# Reviewing nanobody replacements against a Bacteroidota SH3 domain-containing protein

The target was an SH3 domain-containing protein from Bacteroidota, and the sequence used may be one domain of it. The site combined short strand segments with neighbouring loops rich in serine, threonine and aspartate.

Target sequence: MKTLTTILTLLILIGCSNHKSETSSTENRTELIPEPEQDTQEALDEPQVDQNTNKNEKCNCKGIVDWEQDVKVPVYNKPNGQLIDTVSHDIEGEDFLTFNLFDSEEDYFKVEIRRAISGQAKSGWIKKDDYLGTYASNYSDSDTLFLYSNPDKSSAPTDTITKYYTELYQILDCKSNWVKVRMEKGNKEYQGWMEPGMQCPSPYTTCN

The binder was a 112-residue nanobody (VHH).

Starting design: EVQLVESGGGLVQAGGSLRLSCVASGIIIDDDFMAWYRQPPGNERDWVATIVRSDTEYADSVKGRFTVSRDNAKNTLYLQMNSLEPEDTATYYCWDKDYDIWGQGTLVTVSS

Co-folded model of the target and the binder:
């Protein structure tokens, strides 16, 4: 564990350049031409139905699997459903599991999960557990991390963290870009909704 | 004895101002997570404002009108309430989360 912590610290310096900041070079899709789209290539030049399935997403968040734990994460086709895959870190390659989080139902998260460097994403449901979480980005003692009663900055704060801690904040739930988290330090337990700007779901780097 | 004592409530006309004080004794409130709550007549206690160190958060209904502050030398938390509305009528409580103690409250009545 301490050895992995040291390695993680070094890997964090690799730099999370904001490569994906959504160059929102938004394609202006004027579709509603019934078809011919190239990507799925559904056989004909029928107009692409621009039905975005994002309507069903409860959230759009990111998370990680605790790199200090050598866990095998079962992936299911639905909550309490059938096992369709099992994924794990590549610890020797320092290629740790990360996931995109789209829904939270019962004891399961709907995710796309992958090894961060090399893996293809696997889509499915994973069971909630204390190794699924995010780090926080309150790196300076002057950066107070507020946790909120609702996923809304106008809601009452439930907790604050006034020091930077390296512990993983367990994700309990999600809504929009917010995650509900829990973290224990010493005799104290912290819980509440974490705003997107304070989330750092990466084992490799700090998030600025 | 450990206690929080609110004061400064009273009757005020709409559009007026009041400043509430919450004096702590038996504890030092420096940097503590503290909050103001209010309980309108016949209703549940509602969050108003929070301060931790110098960082503050406000309920939407009071943003821009109320200011929470702390004077560490006087061991006192304040709530400056401006542009008061009849809907601000409530008993106001201060809370120190780090010690989990509440004051007994001070009544604010805003008349139209």
């Amino acid at each position: 564990m301490k050895t992995l912590t040291t390695i993680l610290t070094l890997l964090i310096l690799i730099g999370c350049s904001n490569h994906k900041s959504e160059t929102s070079s938004t394609e202006n899709r004027t579709e509603l031409i019934p078809e011919p789209e190239q990507d799925t290539q559904e056989a004909l030049d029928e107009p692409q139905v621009d039905q975005n399935t994002n309507k069903n997403e409860k959230c759009n968040c990111k998370g990680i699997v605790d790199w200090e734990q050598d866990v095998k994460v079962p992936v299911y086709n639905k909550p309490n459903g059938q096992l369709i895959d099992t994924v794990s870190h590549d610890i020797e390659g320092e290629d740790f599991l990360t996931f995109n989080l789209f829904d939270s139902e019962e004891d399961y998260f709907k995710v796309e999960i992958r090894r961060a460097i090399s893996g293809q994403a696997k889509s499915g449901w994973i069971k909630k557990d204390d190794y699924l979480g995010t780090y926080a980005s309150n790196y300076s003692d002057s950066d107070t991390l507020f946790l909120y009663s609702n996923p809304d900055k106008s809601s009452a704060p439930t907790d604050t963290i006034t020091k930077y801690y390296t512990e993983l904040y367990q994700i309990l739930d999600c809504k929009s870009n917010w995650v509900k988290v829990r973290m224990e330090k010493g005799n104290k337990e912290y819980q509440g909704w974490m705003e997107p700007g304070m989330q750092c779901p990466s084992p490799y780097t700090t998030c600025n | 004895e450990v206690q929080l004592v609110e004061s400064g409530g009273g009757l005020v006309q709409a559009g007026g101002s009041l400043r509430l004080s919450c004096v702590a004794s038996g504890i030092i409130i420096d940097d503590d997570f503290m909050a103001w709550y209010r309980q309108p007549p016949g209703n549940e206690r509602d969050w108003v404002a929070t301060i931790v160190r110098s960082d503050t958060e406000y309920a939407d209904s009071v943003k821009g009108r109320f200011t929470v502050s702390r004077d560490n030398a006087k061991n006192t938390l304040y709530l400056q309430m401006n542009s008061l509305e009849p809907e601000d009528t409530a008993t106001y409580y201060c809370w120190d989360k780090d010690y989990d103690i509440w004051g007994q409250g001070t009544l604010v009545t805003v008349s139209s």

Residues are numbered sequentially along each chain, not by an antibody scheme. On the target, the strands contributed F146, Y148, T158 to T160 and K188, and the loops contributed D141 to T144, S154 to P157 and T162. The nanobody met this surface mainly through CDR2, along with F33 in CDR1, K97 in CDR3 and framework residues W47 and D60.

All structures and outcomes here were computed, with a prediction model's rating of the interface standing in for an experiment. Each design was built from and compared with the working design, the best one up to that point.

## R53G

The CDR2 replacement R53G ranked far worse than the starting design. The binder's R53 had hydrogen-bonded to the target's T144 and the backbone of D141 while resting against T162. Glycine has no side chain to make those contacts, and the model found no reliable placement for the binder.

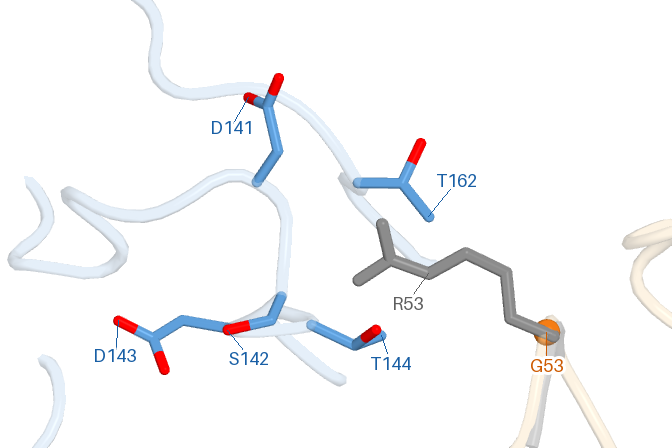
R53G laid onto the earlier pose near target D141, T144 and T162, with the old side chain in gray, the new residue in orange and target residues in blue. Dashes in these pictures mark polar contacts in a single prediction; some don't hold up in repeat predictions, and the text doesn't count them.

## E57D+K97N

Combining E57D in CDR2 with K97N in CDR3 was expected to reduce affinity sharply. The binder's E57 had lain against target F146, Y148 and P157 and hydrogen-bonded to Y148, while K97 had formed a salt bridge with target D159. One replacement shortened an acid and the other removed a positive charge. The resulting complex was uncertain, and this design alone could not separate their effects.

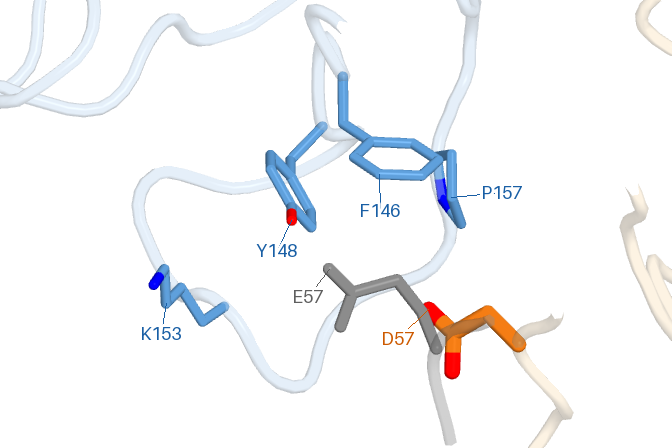
E57D beside target F146, Y148 and P157.

## D55Y

D55Y, in CDR2, underperformed by a wide margin in silico. The binder's D55 had hydrogen-bonded to target T144 and touched F146. Tyrosine can stack with phenylalanine, but no dependable binding mode emerged. Its ring may have been too large for a position so close to T144.

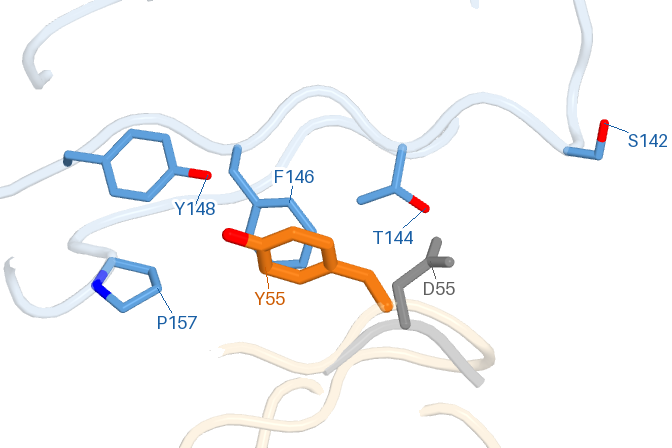
D55Y laid onto the earlier pose near target T144 and F146.

## R53S

The R53S design was far inferior by the score and had no well-defined pose. Serine can donate a hydrogen bond, but it was probably too short to span target D141, T144 and T162 as arginine had.

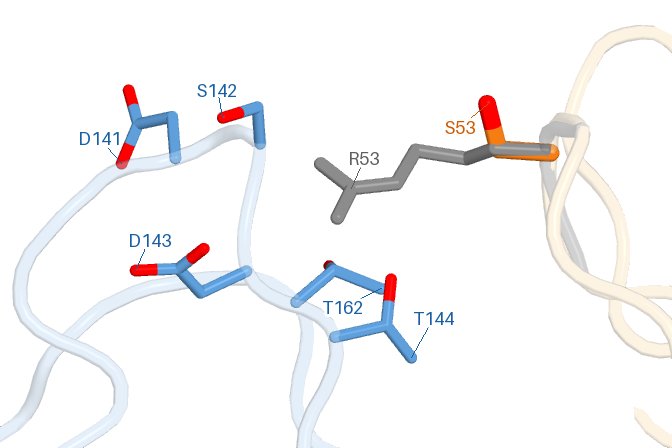
R53S laid onto the earlier pose near target D141, T144 and T162.

## R53I

With R53I, predicted affinity fell steeply, and the binder could not be placed with confidence. Isoleucine offered hydrocarbon that might have met target T162, but its side chain could not replace arginine's hydrogen bonds to D141 and T144. Nonpolar bulk seemed a poor match for this polar loop.

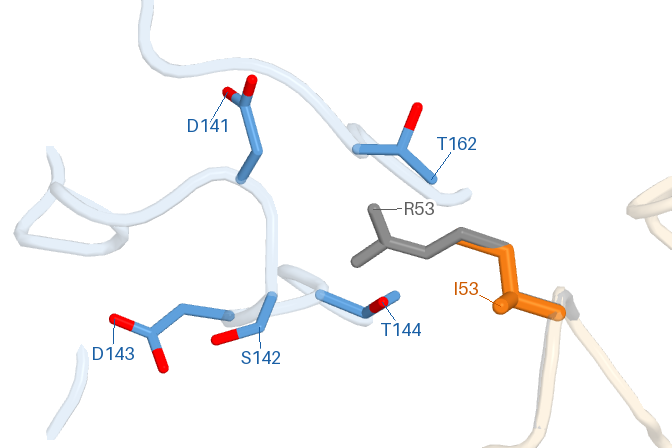
R53I laid onto the earlier pose near target D141, T144 and T162.

## F33L

F33L, in CDR1, ranked much worse. The binder's phenylalanine had covered the target stretch from P157 to T160, and with leucine the predicted complex became unreliable. Leucine is also hydrophobic, so its shorter, forked shape was a more plausible cause than any change in polarity.

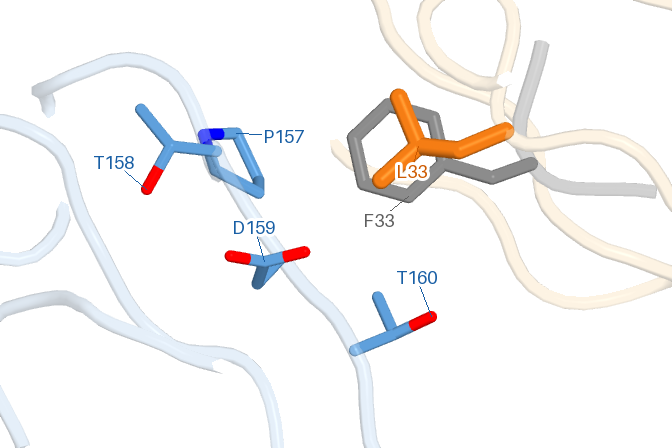
F33L beside target P157, T158, D159 and T160.

## E57D

On its own, E57D was also far inferior by the score and left the pose unresolved. It was therefore enough to produce a large loss without K97N, whose own effect remained unknown. Aspartate kept glutamate's charge but held it one carbon closer to the backbone, perhaps leaving too little nonpolar surface against target F146 and P157.

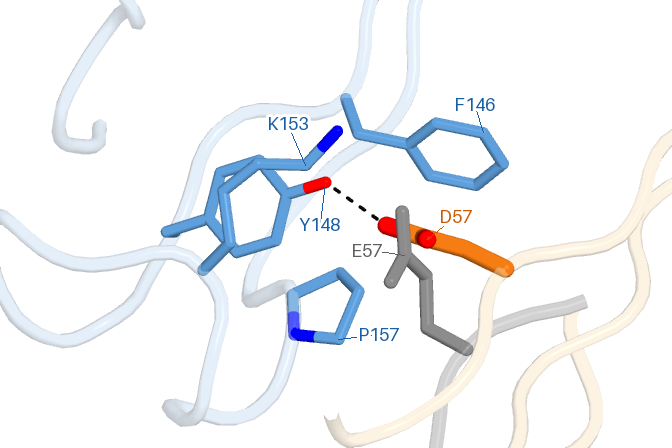
E57D with target F146, Y148, K153 and P157.

## V52N

The CDR2 replacement V52N underperformed severely in silico. The binder's V52 had sat against target F146 and T160, whereas the asparagine design gave no trustworthy arrangement. Burying an amide against an aromatic ring probably cost it hydrogen bonds to water without supplying new partners.

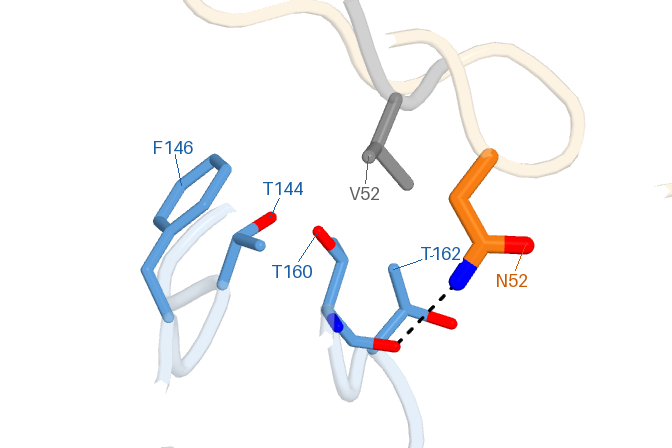
V52N near target F146 and T160.

## R53Y

R53Y was expected to reduce affinity greatly, and its binding mode was again uncertain. Tyrosine offered length and a hydroxyl, but lacked arginine's flexibility, charge and multiple hydrogen-bond donors. Together with the glycine, serine and isoleucine results, this suggested that the pocket around target D141 and T144 needed that combination.

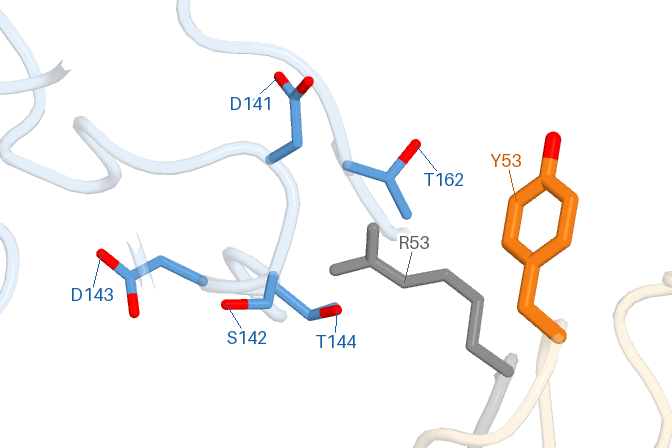
R53Y laid onto the earlier pose near target D141, T144 and T162.

## E57G

E57G ranked far below the working design, with no convincing placement on the target. It removed the whole side chain that had met target F146, Y148 and P157. Leaving that patch uncovered was a plausible cause, although glycine may also have loosened CDR2.

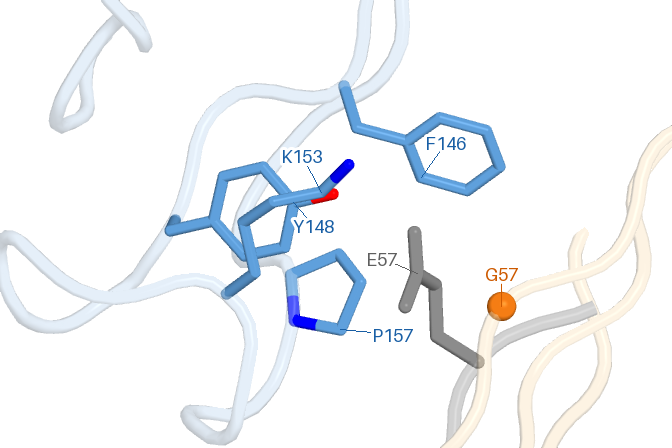
E57G near target F146, Y148 and P157.

## E57V

E57V outperformed the starting design in silico and became the working design. Valine kept the contacts with target F146 and P157 but gave up both the contact and the hydrogen bond with Y148. That bond was therefore dispensable in the model. Read alongside aspartate and glycine, the result suggested that this position mainly needed hydrocarbon against the two target rings, which valine supplied without an acidic group.

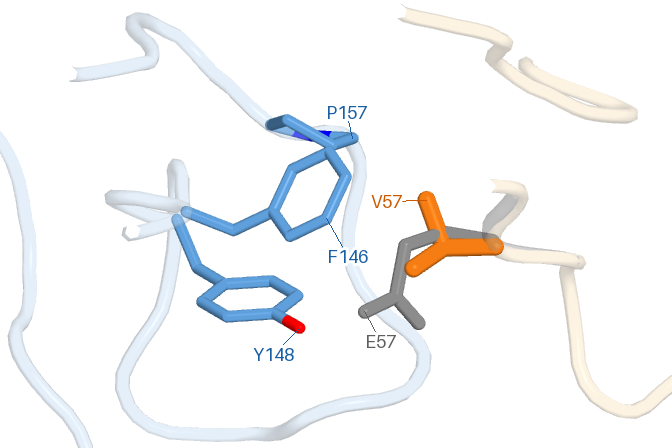
E57V beside target F146, Y148 and P157, with the old binder laid onto the new pose.

## D55S

D55S ranked worse than the working design, which now carried V57. Like aspartate, serine hydrogen-bonded to target T144 and touched both T144 and F146, so the contacts did not explain the loss. A carboxylate may have been a stronger acceptor than a hydroxyl, or may have helped shape CDR2.

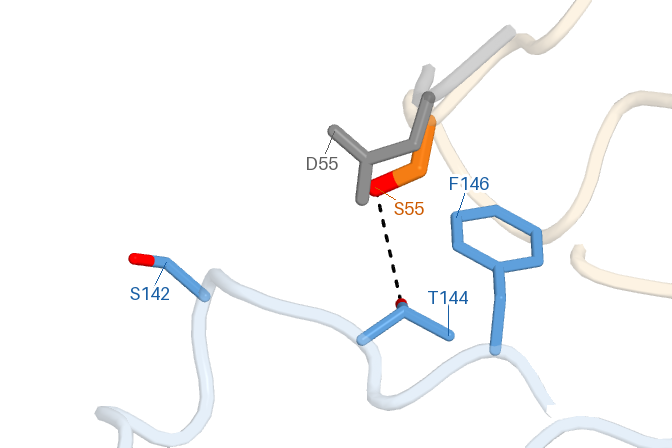
D55S beside target S142, T144 and F146.

## I28E

The CDR1 replacement I28E was about level by the score and was not kept. Neither isoleucine nor glutamate made a consistent contact with the target, which probably explains why so large a chemical change mattered so little.

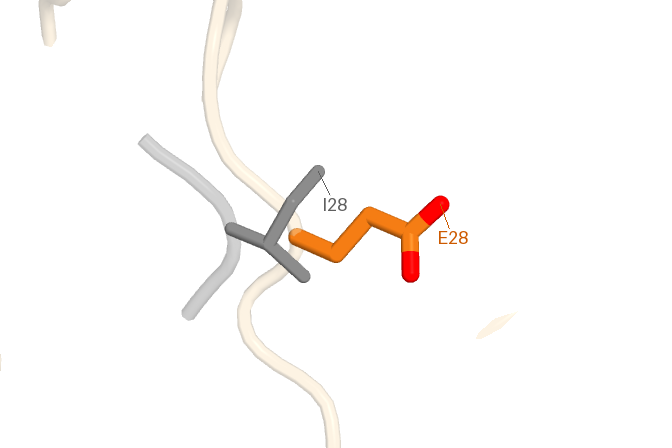
I28E, with no target residue close enough to be drawn.

## T50K

For T50K in CDR2, the prediction was a large reduction in affinity. The binder's T50 had rested against target P157, and the lysine design could not be positioned reliably. A long, charged side chain probably fitted badly against a proline already surrounded by binder residues 33, 47 and 57.

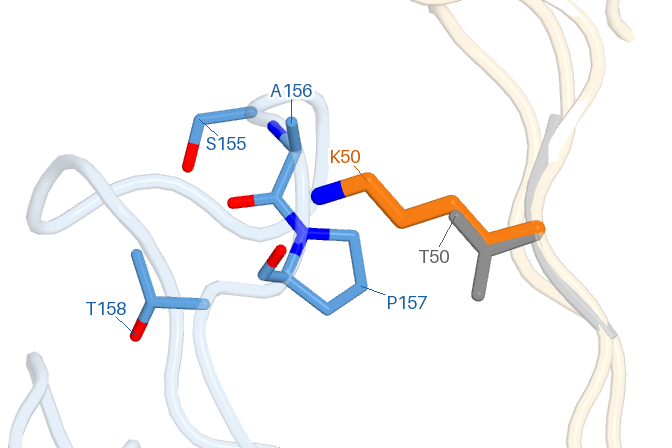
T50K laid onto the earlier pose near target S155, A156, P157 and T158.

## A59V

A59V, in CDR2, ranked about the same as the working design and was not carried forward. Alanine and valine each only grazed target S154. The extra methyl groups apparently found little to engage at this edge of the site.

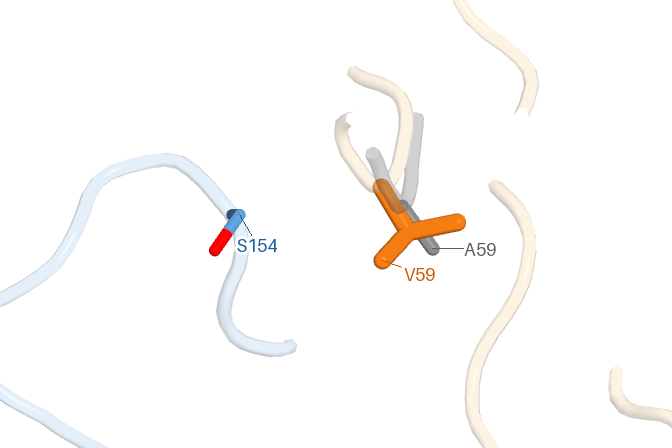
A59V near target S154.

## F33M

F33M was superior by the score and joined E57V in the working design. In this comparison, phenylalanine and methionine both lay against target P157, D159 and T160. The binder's V52 also regained a contact with target F146 that had been present at the start. An aromatic ring was thus unnecessary. Methionine's long, flexible chain may have followed the surface where leucine could not, while letting CDR2 settle closer.

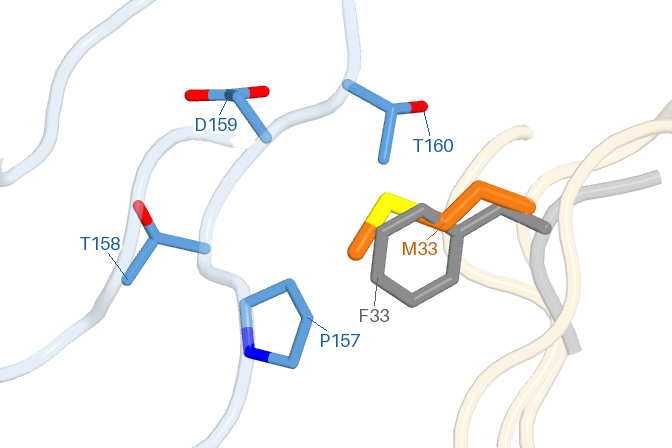
F33M beside target P157, T158, D159 and T160.

## D55Y with M33 and V57

Repeated on the updated working design, D55Y again ranked far worse. Aspartate had still been hydrogen-bonding to target T144 and touching F146, and tyrosine once more left the complex poorly determined. The same result in two backgrounds supported a local mismatch, probably one of size.

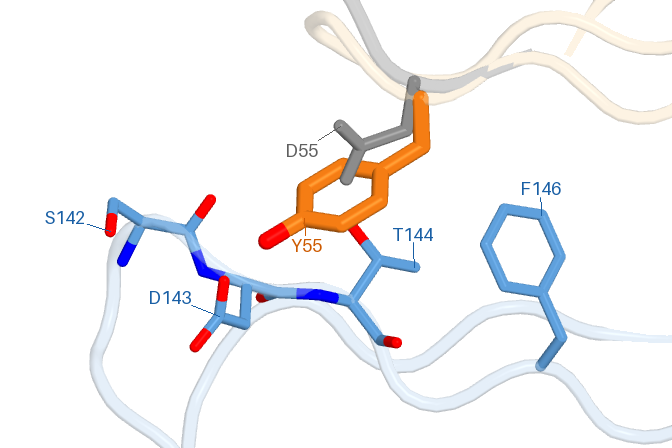
D55Y laid onto the earlier pose near target S142, D143, T144 and F146.

## V57R+Y99T

V57R in CDR2, together with Y99T in CDR3, was expected to enhance affinity, and both were kept. Arginine retained valine's contacts with target F146 and P157 and restored a hydrogen bond to Y148, plausibly because it combines a hydrocarbon stem with a polar tip. Neither tyrosine nor threonine at binder position 99 touched the target consistently, but the binder's K97 gained a hydrogen bond to the backbone of target T158. Y99T could have acted indirectly through CDR3, so neither replacement could be credited alone.

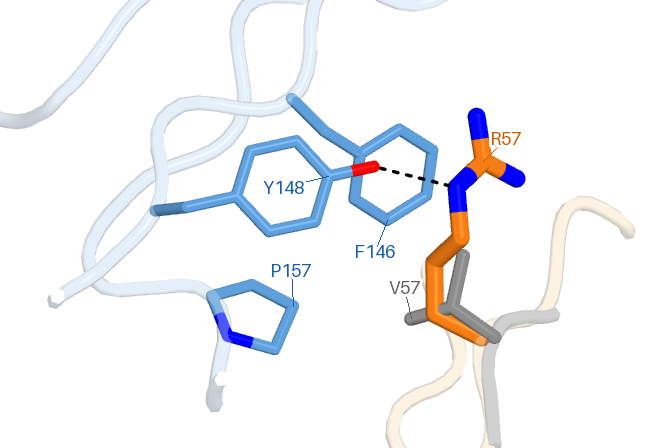
V57R beside target F146, Y148 and P157.

## The resulting design

The best design overall carried F33M+E57R+Y99T relative to the start, having reached R57 by way of valine. It ranked far better than the starting design, and its interface was predicted with confidence.

Final design: EVQLVESGGGLVQAGGSLRLSCVASGIIIDDDMMAWYRQPPGNERDWVATIVRSDTRYADSVKGRFTVSRDNAKNTLYLQMNSLEPEDTATYYCWDKDTDIWGQGTLVTVSS

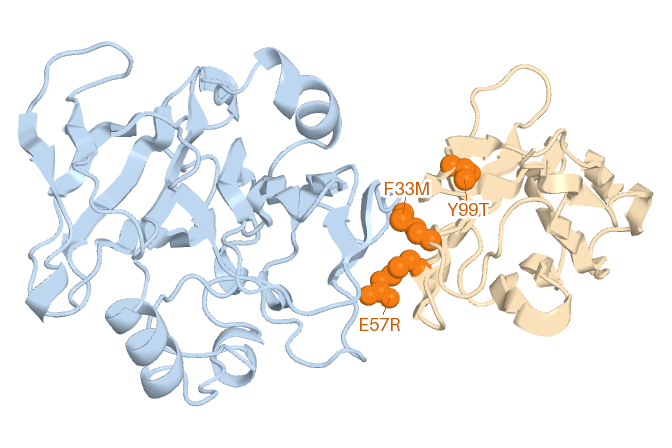
The whole final complex, with the target in pale blue, the binder in pale orange and side chains that differ from the start as orange spheres.

## What the predictions favored at this site

The predictions favored nonpolar cover over target F146 and P157, with polar contacts on either side. At binder position 33, methionine was preferred to phenylalanine along P157 to T160, while leucine fared badly. T50 against P157 and V52 against F146 and T160 were best left in place, since lysine at 50 and asparagine at 52 brought large losses. Binder position 57 favored hydrocarbon reaching F146 and P157, from valine or, alongside T99, from arginine, which also bonded to Y148. Aspartate and glycine were the residues to avoid there.

On the polar side, the model favored keeping R53, which in the final design hydrogen-bonded to target T144 and the backbones of D141 and T162. Every alternative tried there ranked far worse. D55 was the preferred partner for T144, with serine inferior and tyrosine much more so.

The binder's W47 lay along target S155 to P157, and K97 engaged D159 and the T158 backbone. Both are reasonable to keep, although W47 was never varied and K97 was never varied alone. Binder positions 28 and 59 were indifferent to the replacements tried, so the predicted interface rested chiefly on position 33 and the CDR2 residues from 50 to 57.